# Fitting a nanobody to a Comamonadaceae toxin

How does one binder satisfy both an oily surface and the charges around it? On this toxin from Comamonadaceae, the site combines a helix bearing nonpolar side chains, a short strand and a lysine-bearing loop. A nanobody must cover the nonpolar groups while leaving the polar ones with partners or access to water. All the structures and outcomes here are computed, not measured.

The target sequence is: MAVAPGIKPRGLMPAADETDLTCAYNAHVKAPKLFNWSPEKNQLLLRERGISFERIVFEIASGNELAVLEHPNQDSYPGQKISMVQVDEYVYAVPFIETETELFLKTIIPSRKATRQYRR

The starting nanobody is: QVKLQESGGGLVQPGGSLRLSCASSVPISIFNPMGWYRQAPGKQRELVAGILRNGATIYADSVKGRFTISRDDAKNTVFLQMNSLTTEDTAVYYCNANYVSSDERLRYWGQGTQVTVSS

This is the structural model for those sequences.
């Protein structure tokens, strides 16, 4: 098993075997991407805001990703997107960077505006 | 096509244990996360336990300390060990797998396995 809690910054090993896995899958389905993040940022978020990237991932899996927005300034932040994720009574803005193999979560920002606008 | 098959459900007395298995028709390494949900009659489906590809786990508060989720990538299977069962754990348990790509969030569900906890 190449991955442990606090996933390595580069993600997984070189992807030769992952190419084989995606070839065994439906041809129109894009290659899978793994959620990743800075372990140090995750610990800071837990300590200061009581929320973790793991919690965000499971809320997304539970259908609580309410929207995915592209960063309005793609010239300065190419490929950066923002996931709007509901956790309990709040909506969080979760900016992330997309690479070939990962969705790298940058931070978790509580937003009163997003909560009023998106909350279900 | 992706198929998830749950097994291990059944009737058990309070305080008993069951082990659920979810076998996948494709390698589970392509999913992140996988998990178990449950739905009791008249209630909404709720997350019971989840596991990331890297092994990190999360549990509903009502099952912490009693349930353990695990995965075996070589067998393409996710497990839920359920100990100290109570009547409140009676539900249909569903295996869930999530396939995430650049613009896709695909969710796969098993057909469910019944767990009944009663005297």
């Amino acid at each position: 098993m190449a991955v442990a809690p606090g996933i390595k910054p580069r993600g997984l090993m070189p992807a030769a075997d992952e190419t084989d896995l995606t070839c065994a899958y439906n041809a129109h389905v894009k290659a899978p991407k793994l959620f990743n993040w800075s372990p140090e940022k995750n610990q800071l978020l837990l300590r200061e805001r009581g929320i973790s990237f793991e919690r965000i991932v499971f809320e997304i899996a539970s259908g609580n990703e309410l929207a995915v927005l592209e960063h309005p300034n793609q010239d300065s932040y190419p490929g950066q997107k923002i996931s709007m994720v509901q956790v309990d009574e709040y909506v969080y803005a979760v900016p992330f960077i997309e690479t070939e193999t990962e969705l790298f979560l940058k931070t978790i920002i509580p937003s009163r505006k997003a909560t009023r606008q998106y909350r279900r | 096509q992706v198929k998830l098959q749950e097994s291990g459900g059944g009737l058990v007395q309070p305080g008993g244990s069951l082990r659920l298995s979810c076998a996948s028709s494709v390698p589970i390494s392509i999913f992140n996360p996988m998990g178990w949900y449950r739905q009791a009659p008249g209630k909404q489906r709720e997350l019971v336990a989840g596991i990331l590809r890297n092994g990190a786990t999360i549990y509903a508060d009502s099952v912490k300390g009693r349930f353990t989720i695990s995965r075996d990538d070589a067998k393409n299977t996710v497990f839920l060990q359920m100990n100290s069962l109570t009547t409140e754990d009676t539900a249909v348990y569903y295996c869930n797998a999530n396939y995430v790509s650049s613009d896709e969030r695909l969710r796969y569900w098993g057909q469910g396995t019944q767990v009944t906890v009663s005297s």

Numbering runs sequentially along each chain rather than by an antibody scheme. Of the nanobody's three binding loops, CDR1 and CDR2 lie against the helix around target Phe58, while CDR3 reaches the loop and strand from target Val29 to Phe35. Each mutation is made in the nanobody and judged against the working design, the best one so far.

## Ser102Gln

Which way does predicted affinity move with Ser102Gln in CDR3? Sharply downward. Serine hydrogen-bonds to target Lys30, whereas with glutamine the complex cannot be placed reliably. That leaves no trustworthy contacts to explain the drop, and serine stays.

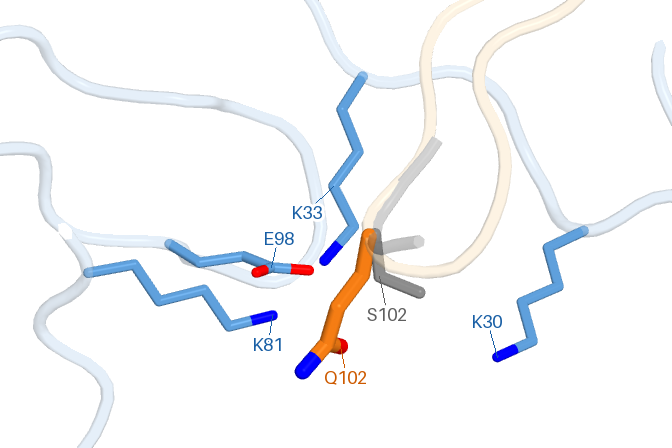
Ser102Gln near target Lys30, Lys33 and Glu98, with the old side chain gray, the new one orange and target residues blue. Dashes in these pictures mark polar contacts in a single prediction; some don't hold up in repeat predictions, and the text doesn't count them.

## Ser101Val

Is Ser101Val, next door, predicted to improve on the working design? No, the two are roughly equal. Serine rests against target Lys30; valine only grazes Lys30, Ala31 and Pro32 as the nanobody shifts. The extra nonpolar surface seems to find little to cover, so we keep serine.

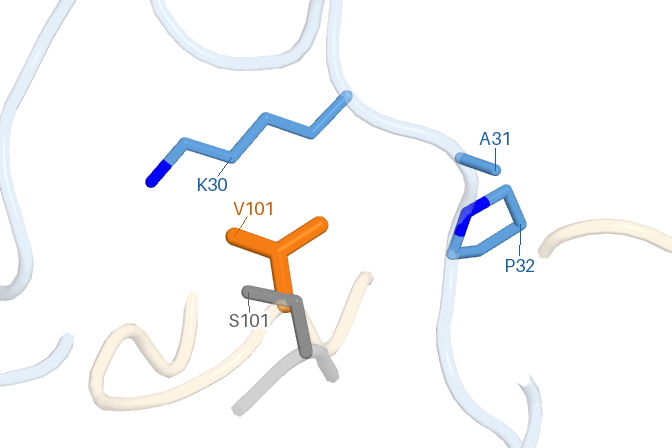
Ser101Val beside target Lys30, Ala31 and Pro32.

## Tyr108His

Is Tyr108His, at the end of CDR3, expected to bind more strongly? Yes, and it becomes the working design. Tyrosine only brushes target Tyr25, and histidine has no lasting contact at all. Elsewhere, nanobody Glu104 settles against target Lys30 and nanobody Leu106 against target Tyr25. The benefit may therefore be indirect, through how the loop sits.

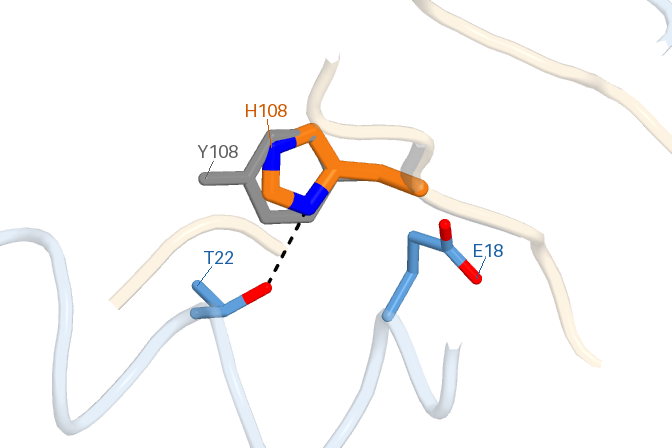
Tyr108His with target Glu18 and Thr22.

## Ser102Asp

Does Ser102Asp favor or disfavor the modelled complex? It disfavors it. Serine now only skims target Lys33 and Glu98, while aspartate forms a salt bridge with Lys30 and leans on Lys33. But the nanobody moves, its Glu104 loses both packing and a hydrogen bond at target Lys30, and its Leu106 leaves target Tyr25. The new charge pair apparently costs more than it brings, and we discard it.

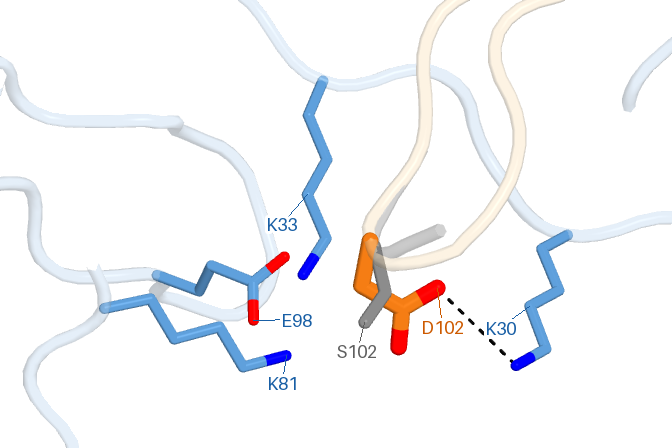
Ser102Asp among target Lys30, Lys33 and Glu98.

## Ile30Arg

What does Ile30Arg in CDR1 do to predicted affinity? It lowers it. Isoleucine lightly touches target Pro32, and arginine makes equally faint contact with Asn26 and Pro32. As the nanobody repositions, its Val100 loses a backbone hydrogen bond to target Lys33, and its Ser101 and Glu104 lose contacts with target Lys30. The long, charged side chain may unsettle CDR3, so isoleucine stays.

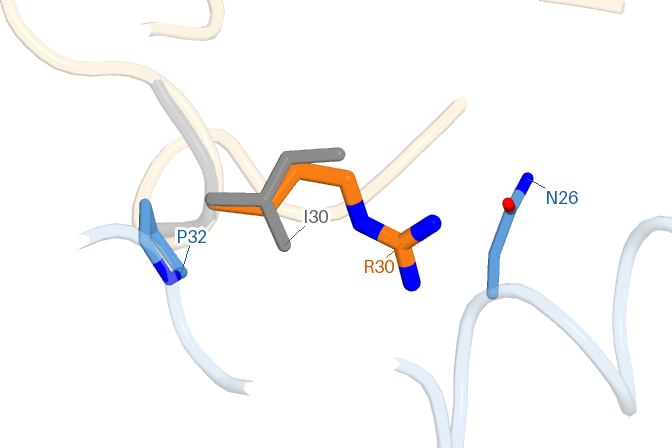
Ile30Arg near target Asn26 and Pro32.

## Asn98Phe

Should we expect Asn98Phe in CDR3 to be an improvement? Yes, and we carry it forward with His108. Asparagine meets only target Ala61, but phenylalanine reaches Phe35, Ile60 and Ala61. An aromatic ring plausibly suits this nonpolar patch better than an amide that gives up water to sit there.

The nanobody also adjusts. Its framework Tyr37 trades a hydrogen bond with target Ser62 for one to the Phe58 backbone, and its Val26 meets target Tyr25, while its Leu52 and Val100 lose some packing.

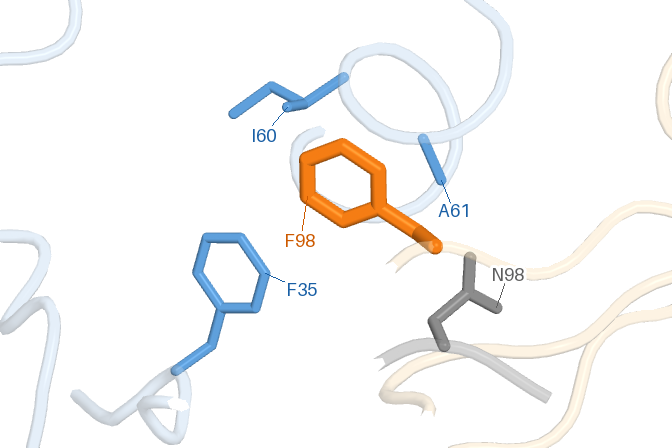
Asn98Phe with target Phe35, Ile60 and Ala61.

## Leu106Thr

Does the calculation have Leu106Thr binding more strongly? No, it appears comparable. By now this CDR3 leucine has no persistent contact with the target, and threonine makes none either, despite some movement of the nanobody. The position seems to contribute little here, and leucine remains.

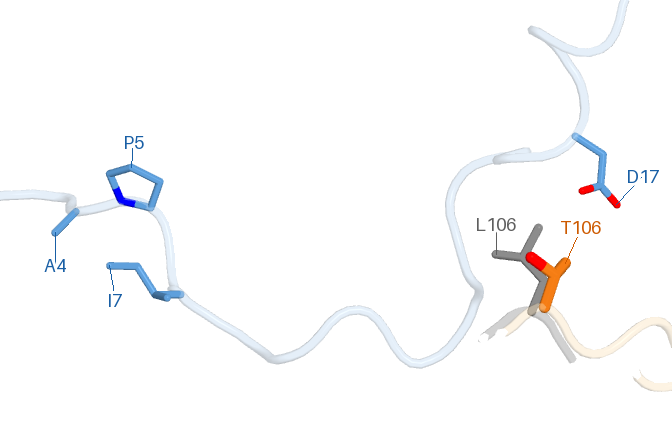
Leu106Thr with target Ala4, Pro5, Ile7 and Asp17.

## Pro33Phe

Is complex formation predicted to gain or lose from Pro33Phe in CDR1? It gains, and Phe33 joins Phe98 and His108 in the working design. Proline lies against target Val57, Phe58 and Ala61; phenylalanine keeps only the last two.

As the nanobody resettles, its Asn32 hydrogen-bonds to the backbone of target Lys33 and nestles against Leu34, and its Ile30 meets target Pro32. Its framework residues Tyr37 and Arg45 lose contacts around target Ser62. The ring may suit the nonpolar helix, and removing proline's backbone constraint may help CDR1 reach the strand, but this design cannot separate those effects.

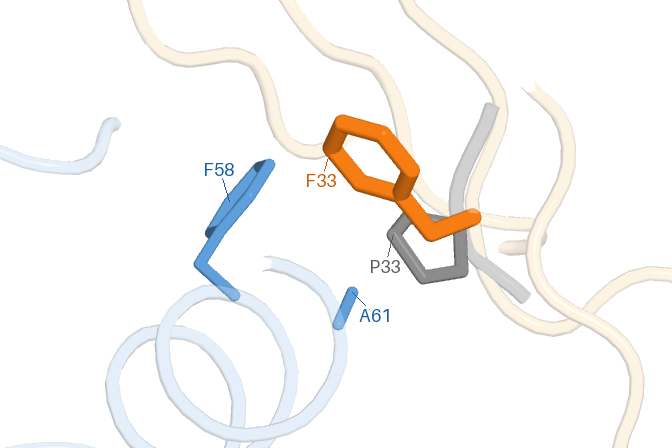
Pro33Phe beside target Phe58 and Ala61.

## Val100Asp

Where does Val100Asp in CDR3 take predicted affinity? Far downward. Valine pairs its backbone with that of target Lys33 and presses its side chain against Phe35 and Leu103. Aspartate holds none of these contacts, and the nanobody adopts a different binding arrangement. Burying a charge among nonpolar groups is costly, which probably explains the loss. We keep valine.

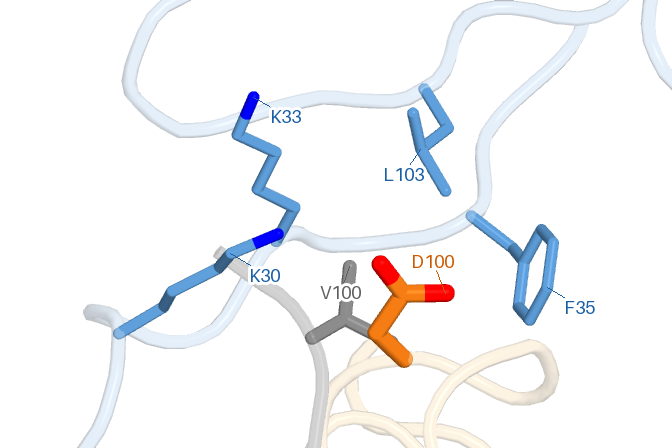
Val100Asp with target Lys30, Lys33, Phe35 and Leu103.

## Val26Met

Does Val26Met in CDR1 make a better design in the predictions? No, it is about level. Valine no longer has a stable contact, while the longer methionine reaches target Tyr25. This peripheral touch evidently adds little, and we do not adopt it.

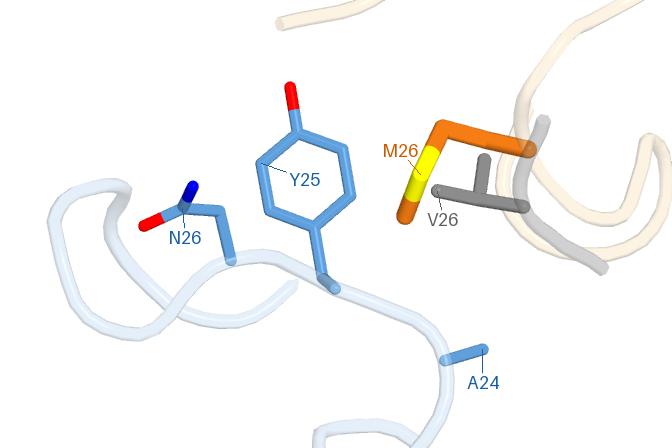
Val26Met near target Ala24, Tyr25 and Asn26.

## Asn54Asp

Is Asn54Asp in CDR2 predicted to bind more tightly? No, it appears to bind more weakly. The nanobody's asparagine hydrogen-bonds to the target's Glu54. Aspartate has nearly the same shape but replaces a hydrogen-bond donor with a negative charge close to that glutamate. Repulsion is the likely cause, so asparagine stays.

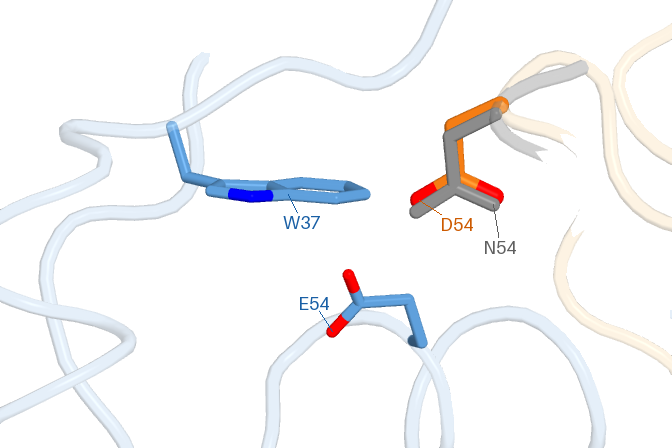
Asn54Asp with target Trp37 and Glu54.

## Arg53Asn

Is the computed complex helped or hindered by Arg53Asn, also in CDR2? Neither, so arginine remains. It hydrogen-bonds to the backbone of target Pro14 and lies against Leu34; asparagine keeps only the Leu34 contact. Nanobody Asn54 also loses its bond to target Glu54, while nanobody Phe31 gains contact with target Tyr25, and nanobody Glu104 with target Val29 and Lys30. These exchanges may simply balance.

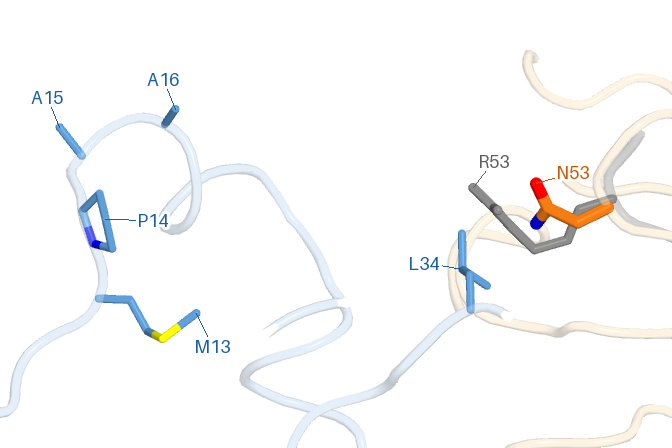
Arg53Asn with target Pro14, Ala15 and Leu34.

## Ser102Tyr

In which direction does Ser102Tyr move expected affinity? It stays put. Serine only grazes target Lys30, Lys33 and Glu98, whereas tyrosine lies against Lys30 and Ala31 and pairs its backbone with Ala31. The nanobody shifts, gaining some packing, but its Tyr99 loses a hydrogen bond to target Lys30 and its Leu52 leaves target Phe58. There is room for a large residue here, yet no net benefit, and we retain serine.

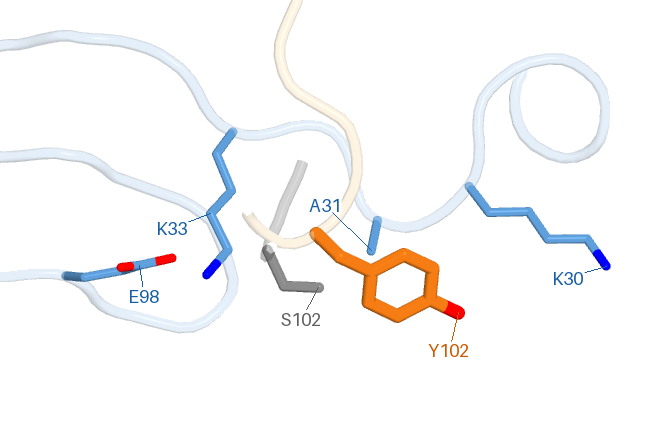
Ser102Tyr among target Lys30, Ala31, Lys33 and Glu98.

## Asp103Gly

Is Asp103Gly in CDR3 a predicted step forward? No, it is roughly equal, and we leave it aside. Aspartate forms a salt bridge with target Lys30 in the starting design but hardly touches it now; glycine just brushes target Lys33 and Glu98. Among other exchanges, nanobody Ser101 takes over from Tyr99 in bonding to the target Lys30 backbone. The acid appears dispensable at this stage.

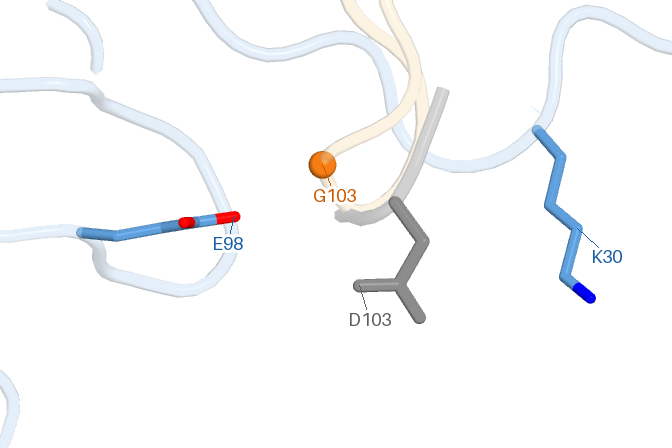
Asp103Gly near target Lys30 and Glu98.

## Ser102Thr

Would Ser102Thr be expected to bind more strongly? No, it looks comparable. Threonine turns serine's fleeting contacts into a hydrogen bond with target Lys33. An exposed hydrogen bond competes with water, which may be why this one earns nothing. The working design is unchanged.

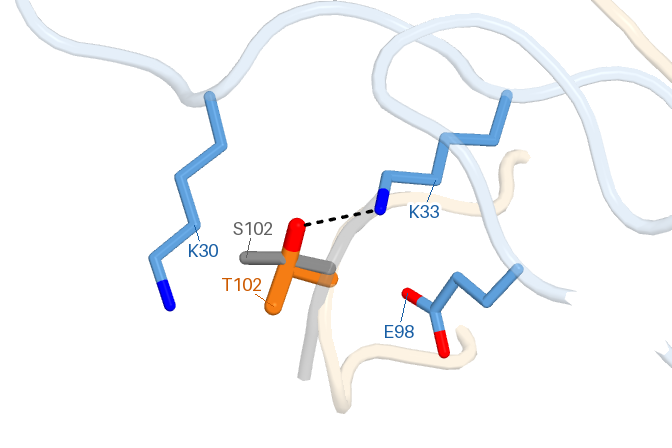
Ser102Thr with target Lys30, Lys33 and Glu98.

## Tyr99Ile

Does Tyr99Ile in CDR3 favor the predicted complex? It makes no clear difference, so tyrosine stays. Tyrosine covers target Val29 and Pro32 and hydrogen-bonds to the Lys30 backbone, while isoleucine only skims Pro32. The nanobody shifts and its Ser102 gains a hydrogen bond to target Glu98, but the contacts do not fully explain why so much can be given up.

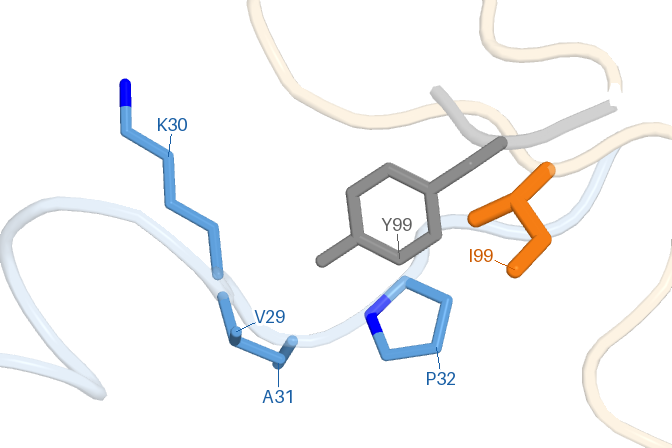
Tyr99Ile beside target Val29, Lys30, Ala31 and Pro32.

## What this target wants from a binder

The best design carries Pro33Phe, Asn98Phe and Tyr108His. It is predicted to bind far better than the starting nanobody, with a confidently modelled interface.

Its sequence is: QVKLQESGGGLVQPGGSLRLSCASSVPISIFNFMGWYRQAPGKQRELVAGILRNGATIYADSVKGRFTISRDDAKNTVFLQMNSLTTEDTAVYYCNAFYVSSDERLRHWGQGTQVTVSS

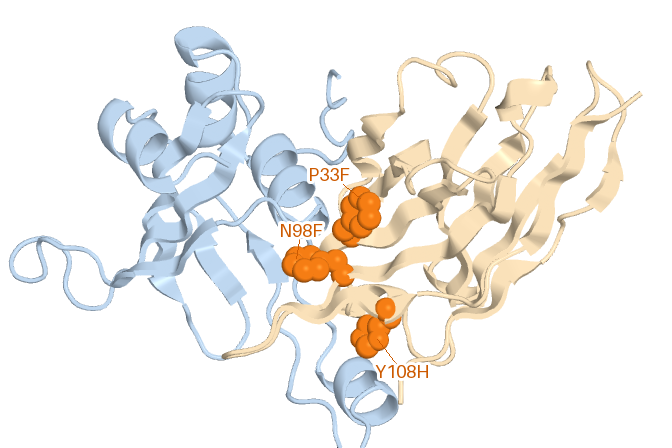
The whole final complex, with the target pale blue, the nanobody pale orange and the side chains that differ from the start as orange spheres.

The predictions favor nonpolar cover for the target's helix. Nanobody Phe33 meets target Phe58 and Ala61, and nanobody Phe98 meets target Ile60 and Ala61. Nanobody Leu52 and Ile58 extend that cover, while its Arg105 pairs with target Glu65 and its Arg107 bonds to the helix backbone, though no mutation tests these four.

Along the target's strand, the predictions favor backbone hydrogen bonds supported by packing. Nanobody Val100 pairs with target Lys33 and fits against Phe35 and Leu103, and nanobody Asn32 bonds to the backbone of target Lys33 and Phe35. Elsewhere on the nanobody, they prefer isoleucine to arginine at 30, a neutral hydrogen-bond donor at 54, and histidine to tyrosine at 108, probably for an indirect reason.

Nanobody positions 26, 53, 99, 101, 103 and 106 each tolerate the substitution tried without predicted gain. Position 102 accepts serine, threonine or tyrosine, while glutamine and aspartate fare badly in earlier working designs. Above all, the predictions argue against an acid in the nonpolar seat at 100 or facing target Glu54, and against a new salt bridge that displaces contacts already in place.